Mutating a minibinder against an SCP2 domain-containing protein

The target is an SCP2 domain-containing protein from Eubacteriales, possibly a single domain of it: MVSSDFASIYKAVRERVSKASFPNLFMATQITIDEAYPMYVRVEEGEAEVAPYEYNDASFYIDAKAADFCRILNGKKSVYDGIADGSVRINGDAQRAIIFVKAVFG

The starting binder is: SPPAEISEDQAQRAFLAILRAYDELAAAGRPTLAAFIRAVERLYREYRNPAMREFLERFLRSLREQERRERRRRQ

Predicted complex (target, then binder):
């Protein structure tokens, strides 16, 4: 299962993205864990790239608390509950963010 | 007075409402762009807060532009 350290969270995000389908999506997002540890997901023509780095000028940004995000990745908490309680915050291009969230966490 | 600027908490609330609306359409087997636009229009009418309404208006503008682009491609 996913533990709450960044490396474990990063690997889990990579795995989910690799299994997701992104038809007709062109986007980049930066996911920052605990306001300190970034990763990005870039999607172009159905192909995704995930790397543990900041992304300049992302389409939208996800800021998440490690403990809650870990629970979401383990299926112990819904992404909707994370957004509702503020443990997952999403800012930027809402349309692309909705598509991404549904594909990866839906 | 200055125009309403949406707070992060208000944006999160609007985003969550939009996500839930989309999920309901998908569960009903009707996640077309047109149906989604109508669902977000309903949300717009339900909120009274000017910043929330402005956020939803901007989101709707983006969806309607997508709908126009898809219509042009089919021609």

All structures and binding effects here are computed, and would need experiments to confirm them.

1. Problem: Is the binder predicted to be tighter or looser with arginine in place of both Asp9 and Phe15, and phenylalanine in place of Tyr22? Solution: Looser. In the starting design, Asp9 forms a salt bridge with target Arg89, Tyr22 leans on target Lys102, and Phe15 fills the target's hydrophobic patch of Ile83, Ile90, Ala94, Ala97 and Ile98. The variant has no reliable placement. Burying a charge in that patch is probably costly, though the mutations cannot be judged separately.

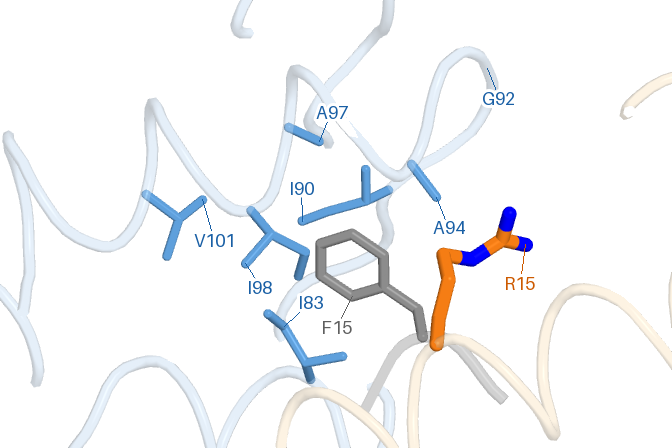
Arginine in place of Phe15 near target Ile83, Ile90 and Ile98, with the old side chain gray, the new one orange and target residues blue. Each close-up shows one of several predicted models, with close polar atoms joined by dashes; the text counts only contacts that most of the models share.

2. Problem: Are tryptophan in place of Phe15, proline in place of Ile18 and glutamine in place of Leu63 together harmful or helpful to the modelled complex? Solution: Harmful. Binder Ile18 normally touches target Ile98, and Leu63 touches target Gln95, but the variant's position is uncertain. Proline may disrupt the first helix, and tryptophan may crowd the patch.

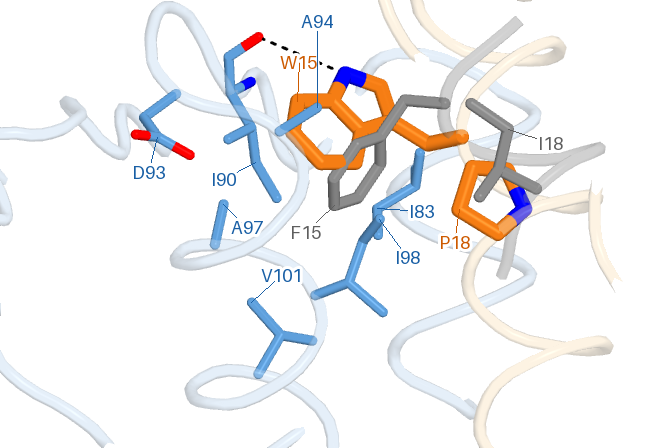
Tryptophan at 15 and proline at 18, with target Ile83, Ile90, Ala94 and Ile98.

3. Problem: Does predicted binding rise with asparagine in place of Gln12 and leucine in place of Arg13? Solution: Yes, it rises. Asn12 keeps glutamine's hydrogen bonds to the backbone of target Val88 and Ile90, still rests on Arg89, and adds a bond to the backbone of Ile83. The shorter amide may fit better, although position 13, which has no lasting target contact, could also contribute. This variant becomes the parent sequence.

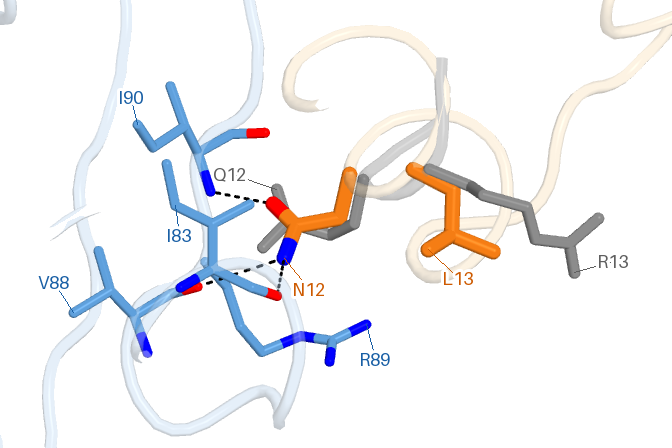
Asparagine at 12 and leucine at 13, with target Ile83, Val88, Arg89 and Ile90.

4. Problem: Relative to the parent sequence, is tyrosine in place of Phe59 expected to give a tighter or a looser binder? Solution: Looser. Phe59, on the binder's third helix, lies against target Ala94, Gln95 and Ile98. Tyrosine adds only a hydroxyl, yet leaves the docking uncertain, which suggests this site poorly accommodates a polar tip. The mutation is dropped.

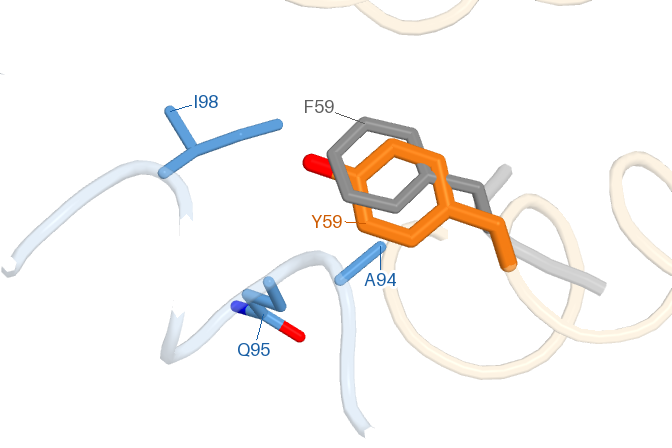
Tyrosine in place of Phe59, beside target Ala94, Gln95 and Ile98.

5. Problem: Do serine in place of Leu16, leucine in place of Asp23 and lysine in place of Arg73 harm or help the predicted complex? Solution: They harm it greatly. Binder Leu16 covers target Tyr80, Ile83 and Ala84, while Asp23 hydrogen-bonds to Tyr80 and pairs with Lys102. Binder Arg73 has no regular partner on the target. No dependable arrangement emerges, plausibly because serine offers little hydrophobic surface and leucine cannot replace aspartate's polar bonds.

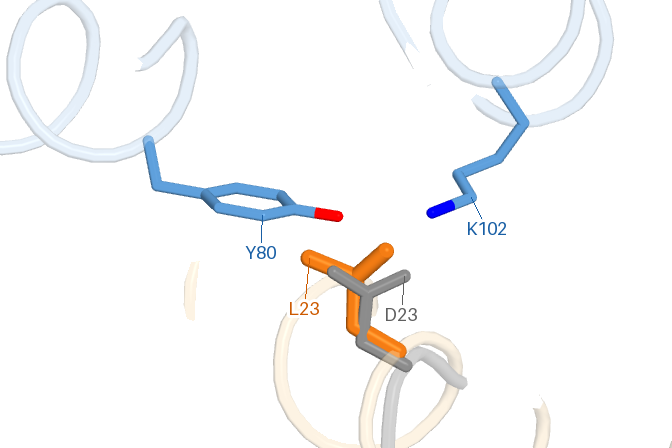
Leucine in place of Asp23, overlaid on the earlier design's pose, with target Tyr80 and Lys102.

6. Problem: Does computed binding rise with glutamine in place of Phe36? Solution: Yes, it rises sharply. Neither side chain, on the binder's second helix, keeps in touch with the target. Elsewhere, binder Tyr22 gains contact with target Ile98, and binder Gln66 loses its hydrogen bond to target Gln95. These shifts do not readily explain so large a gain, which may come from how the binder's helices settle together. Gln36 joins the parent sequence.

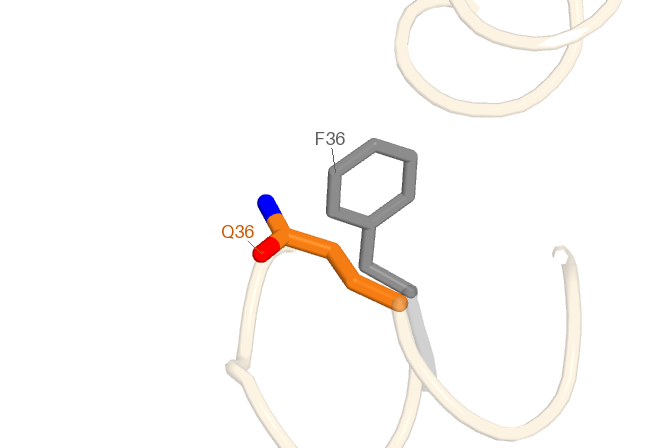
Glutamine in place of Phe36, with no target residue close enough to draw.

7. Problem: In this new parent sequence, is tyrosine in place of Phe59 predicted to make the binder tighter or looser? Solution: Much looser. This time the contacts can be read: Tyr59 still meets target Ala94 and Gln95 but loses Ile98. Binder Phe15 reaches target Val101 and binder Gln66 bonds to Gln95 again, without making up the loss. The hydroxyl probably displaces the ring from its hydrophobic partner.

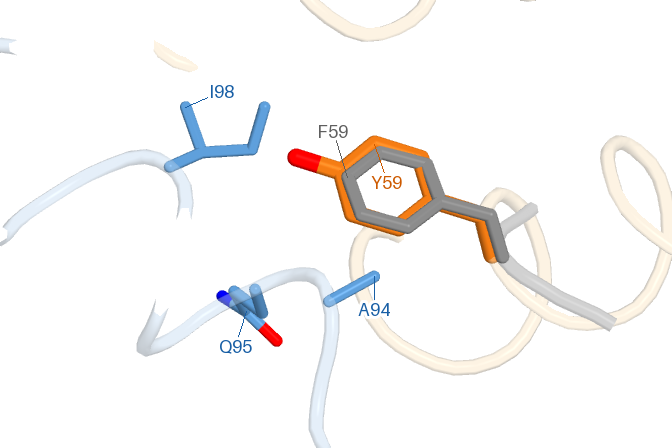
Tyrosine in place of Phe59, with target Ala94, Gln95 and Ile98.

8. Problem: Are arginine in place of Phe15 and phenylalanine in place of Tyr22 harmful or helpful to the computed complex? Solution: Very harmful. Both original binder rings touch target Ile98, and the variant cannot be placed with certainty. This pair from round 1 is therefore damaging even with Asp9 intact. The charge at 15 is the likelier cause, though Tyr22 also loses its hydroxyl.

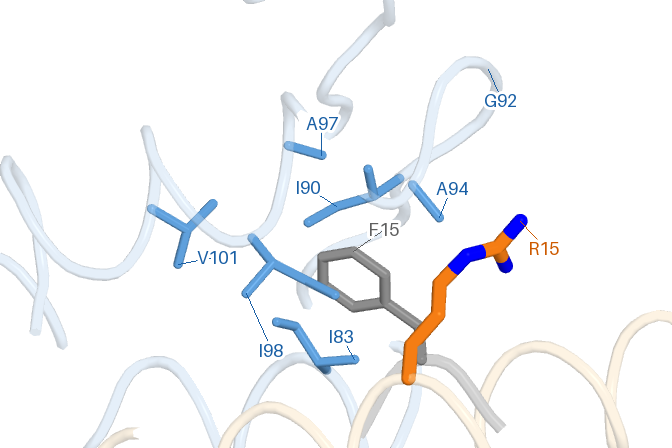
Arginine in place of Phe15, among target Ile83, Ile90, Ala94, Ala97, Ile98 and Val101.

9. Problem: Is binding expected to rise with threonine in place of Ser62? Solution: No, it falls steeply. Serine hydrogen-bonds to target Gln95, whereas threonine only grazes it. Threonine's extra methyl may turn the hydroxyl away or sit awkwardly in the helix. As in round 7, new contacts from binder Phe15 to target Val101 and from binder Gln66 to target Gln95 do not compensate.

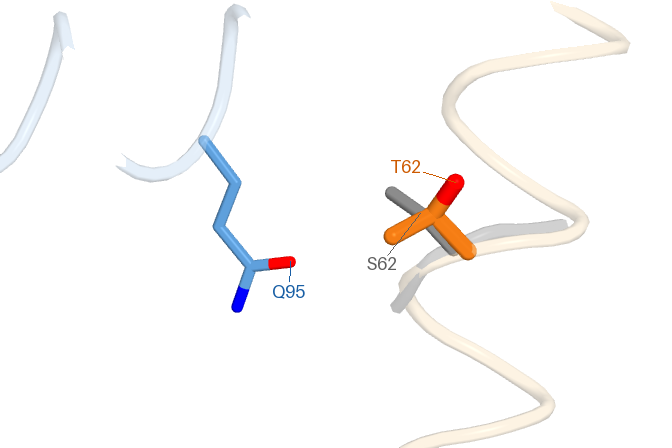
Threonine in place of Ser62, next to target Gln95.

10. Problem: Is the modelled binding tighter or looser with lysine in place of Ile18, arginine in place of Asp23 and asparagine in place of Phe59? Solution: Far looser. Binder Ile18 and Phe59 both shield target Ile98, a job that suits polar side chains poorly. Arginine at 23 would also put a positive charge where aspartate pairs with target Lys102. Any of these could explain why no trustworthy binding mode appears.

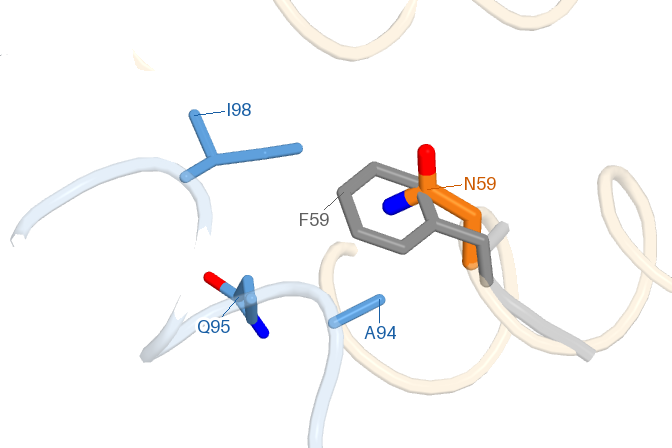
Asparagine in place of Phe59, laid onto the earlier design's pose, with target Ala94, Gln95 and Ile98.

11. Problem: Do leucine in place of Asn12, tryptophan in place of Leu19 and tyrosine in place of Arg20 harm or help the predicted complex? Solution: They harm it severely. Binder Leu19 nestles among target Tyr80, Ile98, Val101 and Lys102, with binder Arg20 alongside Tyr80. The variant's fit is unresolved. Tryptophan may be too bulky here, and leucine's side chain cannot make Asn12's bonds to the target backbone.

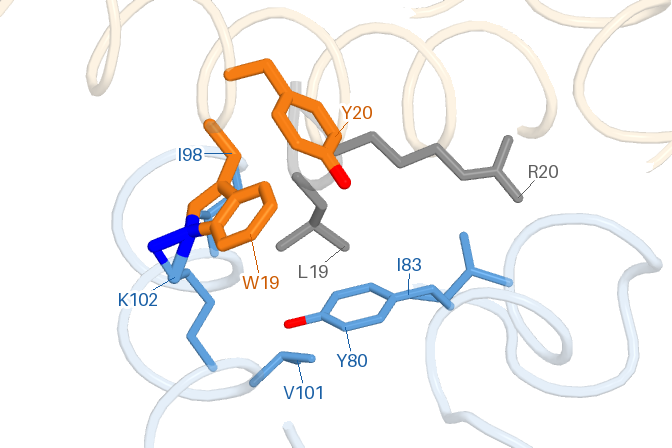
Tryptophan at 19 and tyrosine at 20, with target Tyr80, Ile83, Ile98, Val101 and Lys102.

12. Problem: Does predicted binding rise with valine in place of Ile18, glycine in place of Leu19 and isoleucine in place of Tyr22? Solution: No, it falls a long way. All the original residues touch target Ile98, and all the replacements are smaller. No convincing complex results. The mutations probably strip away hydrophobic cover, and glycine may also weaken the helix.

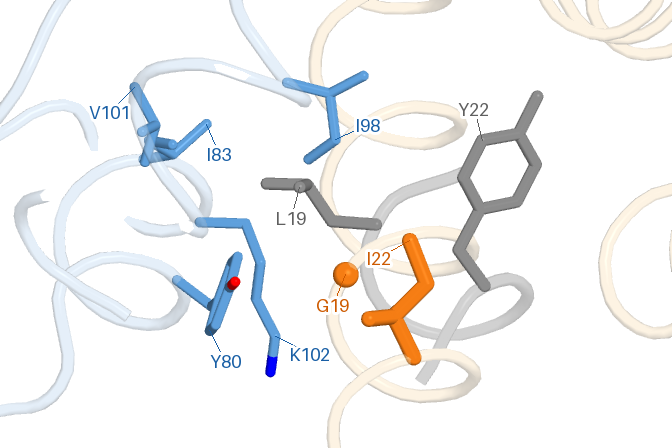
Glycine at 19 and isoleucine at 22, with target Tyr80, Ile98, Val101 and Lys102.

13. Problem: Is isoleucine in place of Leu16 expected to give a tighter or a looser binder? Solution: Much looser. Leucine fits against target Tyr80, Ile83 and Ala84, while its isomer leaves the binder's placement in doubt. Isoleucine branches closer to the backbone and favors helices less, so shape seems to matter here as well as hydrophobicity.

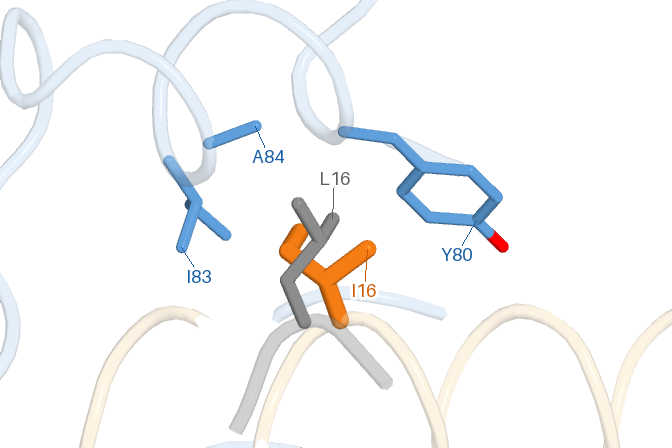
Isoleucine in place of Leu16, facing target Tyr80, Ile83 and Ala84.

14. Problem: Are leucine in place of Phe15 and methionine in place of Leu19 harmful or helpful to the modelled complex? Solution: Helpful. Leu15 retains only Ile90 and Ile98 of the target patch. Met19 takes over target Ile83, keeps Tyr80, Ile98 and Val101, and releases Lys102. Binder Glu8 now touches target Arg89 and hydrogen-bonds to Asn91, while binder Asn12 loses its backbone bonds to Ile83 and Val88. Flexible methionine may fill space that the smaller leucine frees, but neither is tested alone. Both enter the parent sequence.

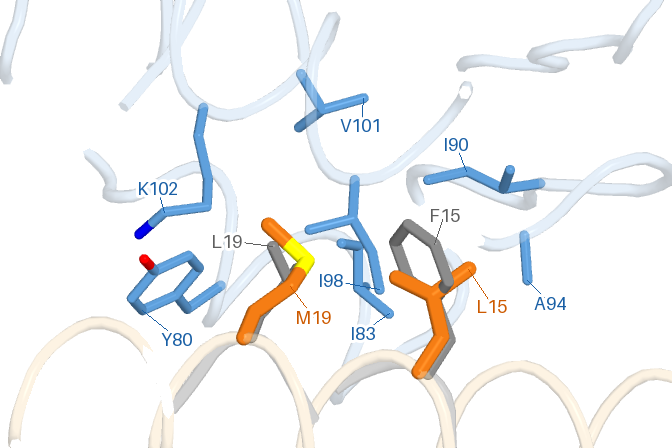
Leucine at 15 and methionine at 19, with target Tyr80, Ile83, Ile90, Ile98 and Val101.

15. Problem: Does computed binding rise with arginine in place of Asp9, glycine in place of Thr32 and arginine in place of Glu57? Solution: Yes, it rises. Position 9 trades its salt bridge with target Arg89 for hydrogen bonds to the backbone of target Ile83 and Ala84, where carbonyls near a helix end likely welcome arginine. Binder Leu15 gains target Ala94, and binder Asn12 slips off Ile83. Positions 32, in a loop, and 57, on the third helix, make no persistent target contact but may share the credit. All are carried forward, including the Arg9 discarded with round 1.

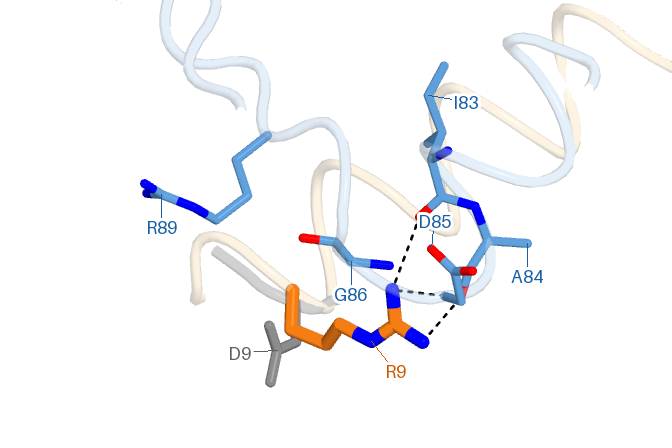
Arginine in place of Asp9, with target Ile83, Ala84, Asp85, Gly86 and Arg89.

16. Problem: Is the binder predicted to be tighter or looser with arginine in place of Glu24? Solution: Neither; expected affinity roughly matches the parent sequence. This first-helix position does not steadily engage the target with either side chain, which probably explains why reversing its charge matters little. Glu24 stays.

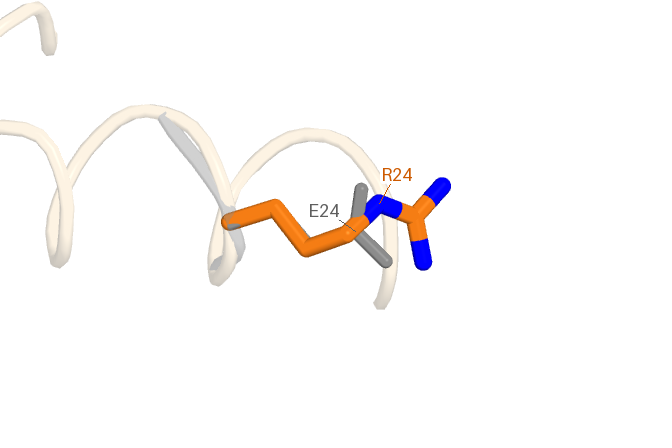
Arginine in place of Glu24, with no target residue near enough to show.

The best design combines the mutations of rounds 3, 6, 14 and 15. It has a confidently modelled interface and is predicted to bind far better than the start: SPPAEISERQANLALLAIMRAYDELAAAGRPGLAAQIRAVERLYREYRNPAMREFLRRFLRSLREQERRERRRRQ

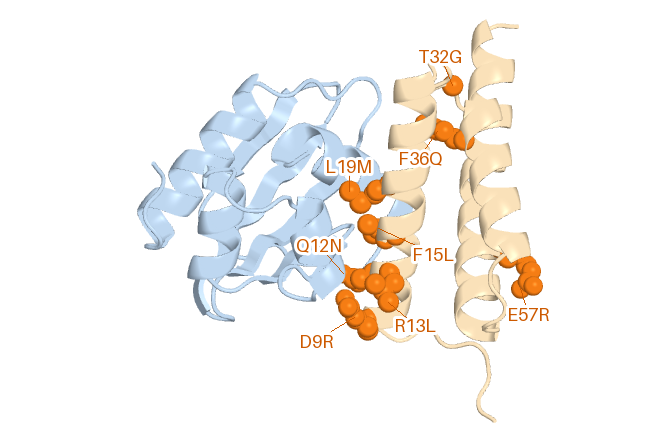
The final complex, with the target pale blue, the binder pale orange and side chains that differ from the start as orange spheres.

The predictions favor a hydrophobic center covering target Tyr80, Ile83, Ile90, Ala94 and Ile98. The binder's first helix supplies Leu15, Leu16, Ile18, Met19 and Tyr22, and its third supplies Phe55 and Phe59. Around this center, they favor well-placed polar groups: binder Glu8 toward target Arg89 and Asn91, Arg9 and Asn12 toward the target backbone, Asp23 toward Tyr80 and Lys102, and Ser62 and Gln66 toward Gln95. Away from the interface, glutamine is strongly preferred to phenylalanine at binder position 36.

The clearest predicted losses, each from a single mutation, come from isoleucine at 16, tyrosine at 59 and threonine at 62. Combined mutations also caution, less conclusively, against arginine or tryptophan at 15, proline or lysine at 18, tryptophan or glycine at 19, and giving up the negative charge at 23.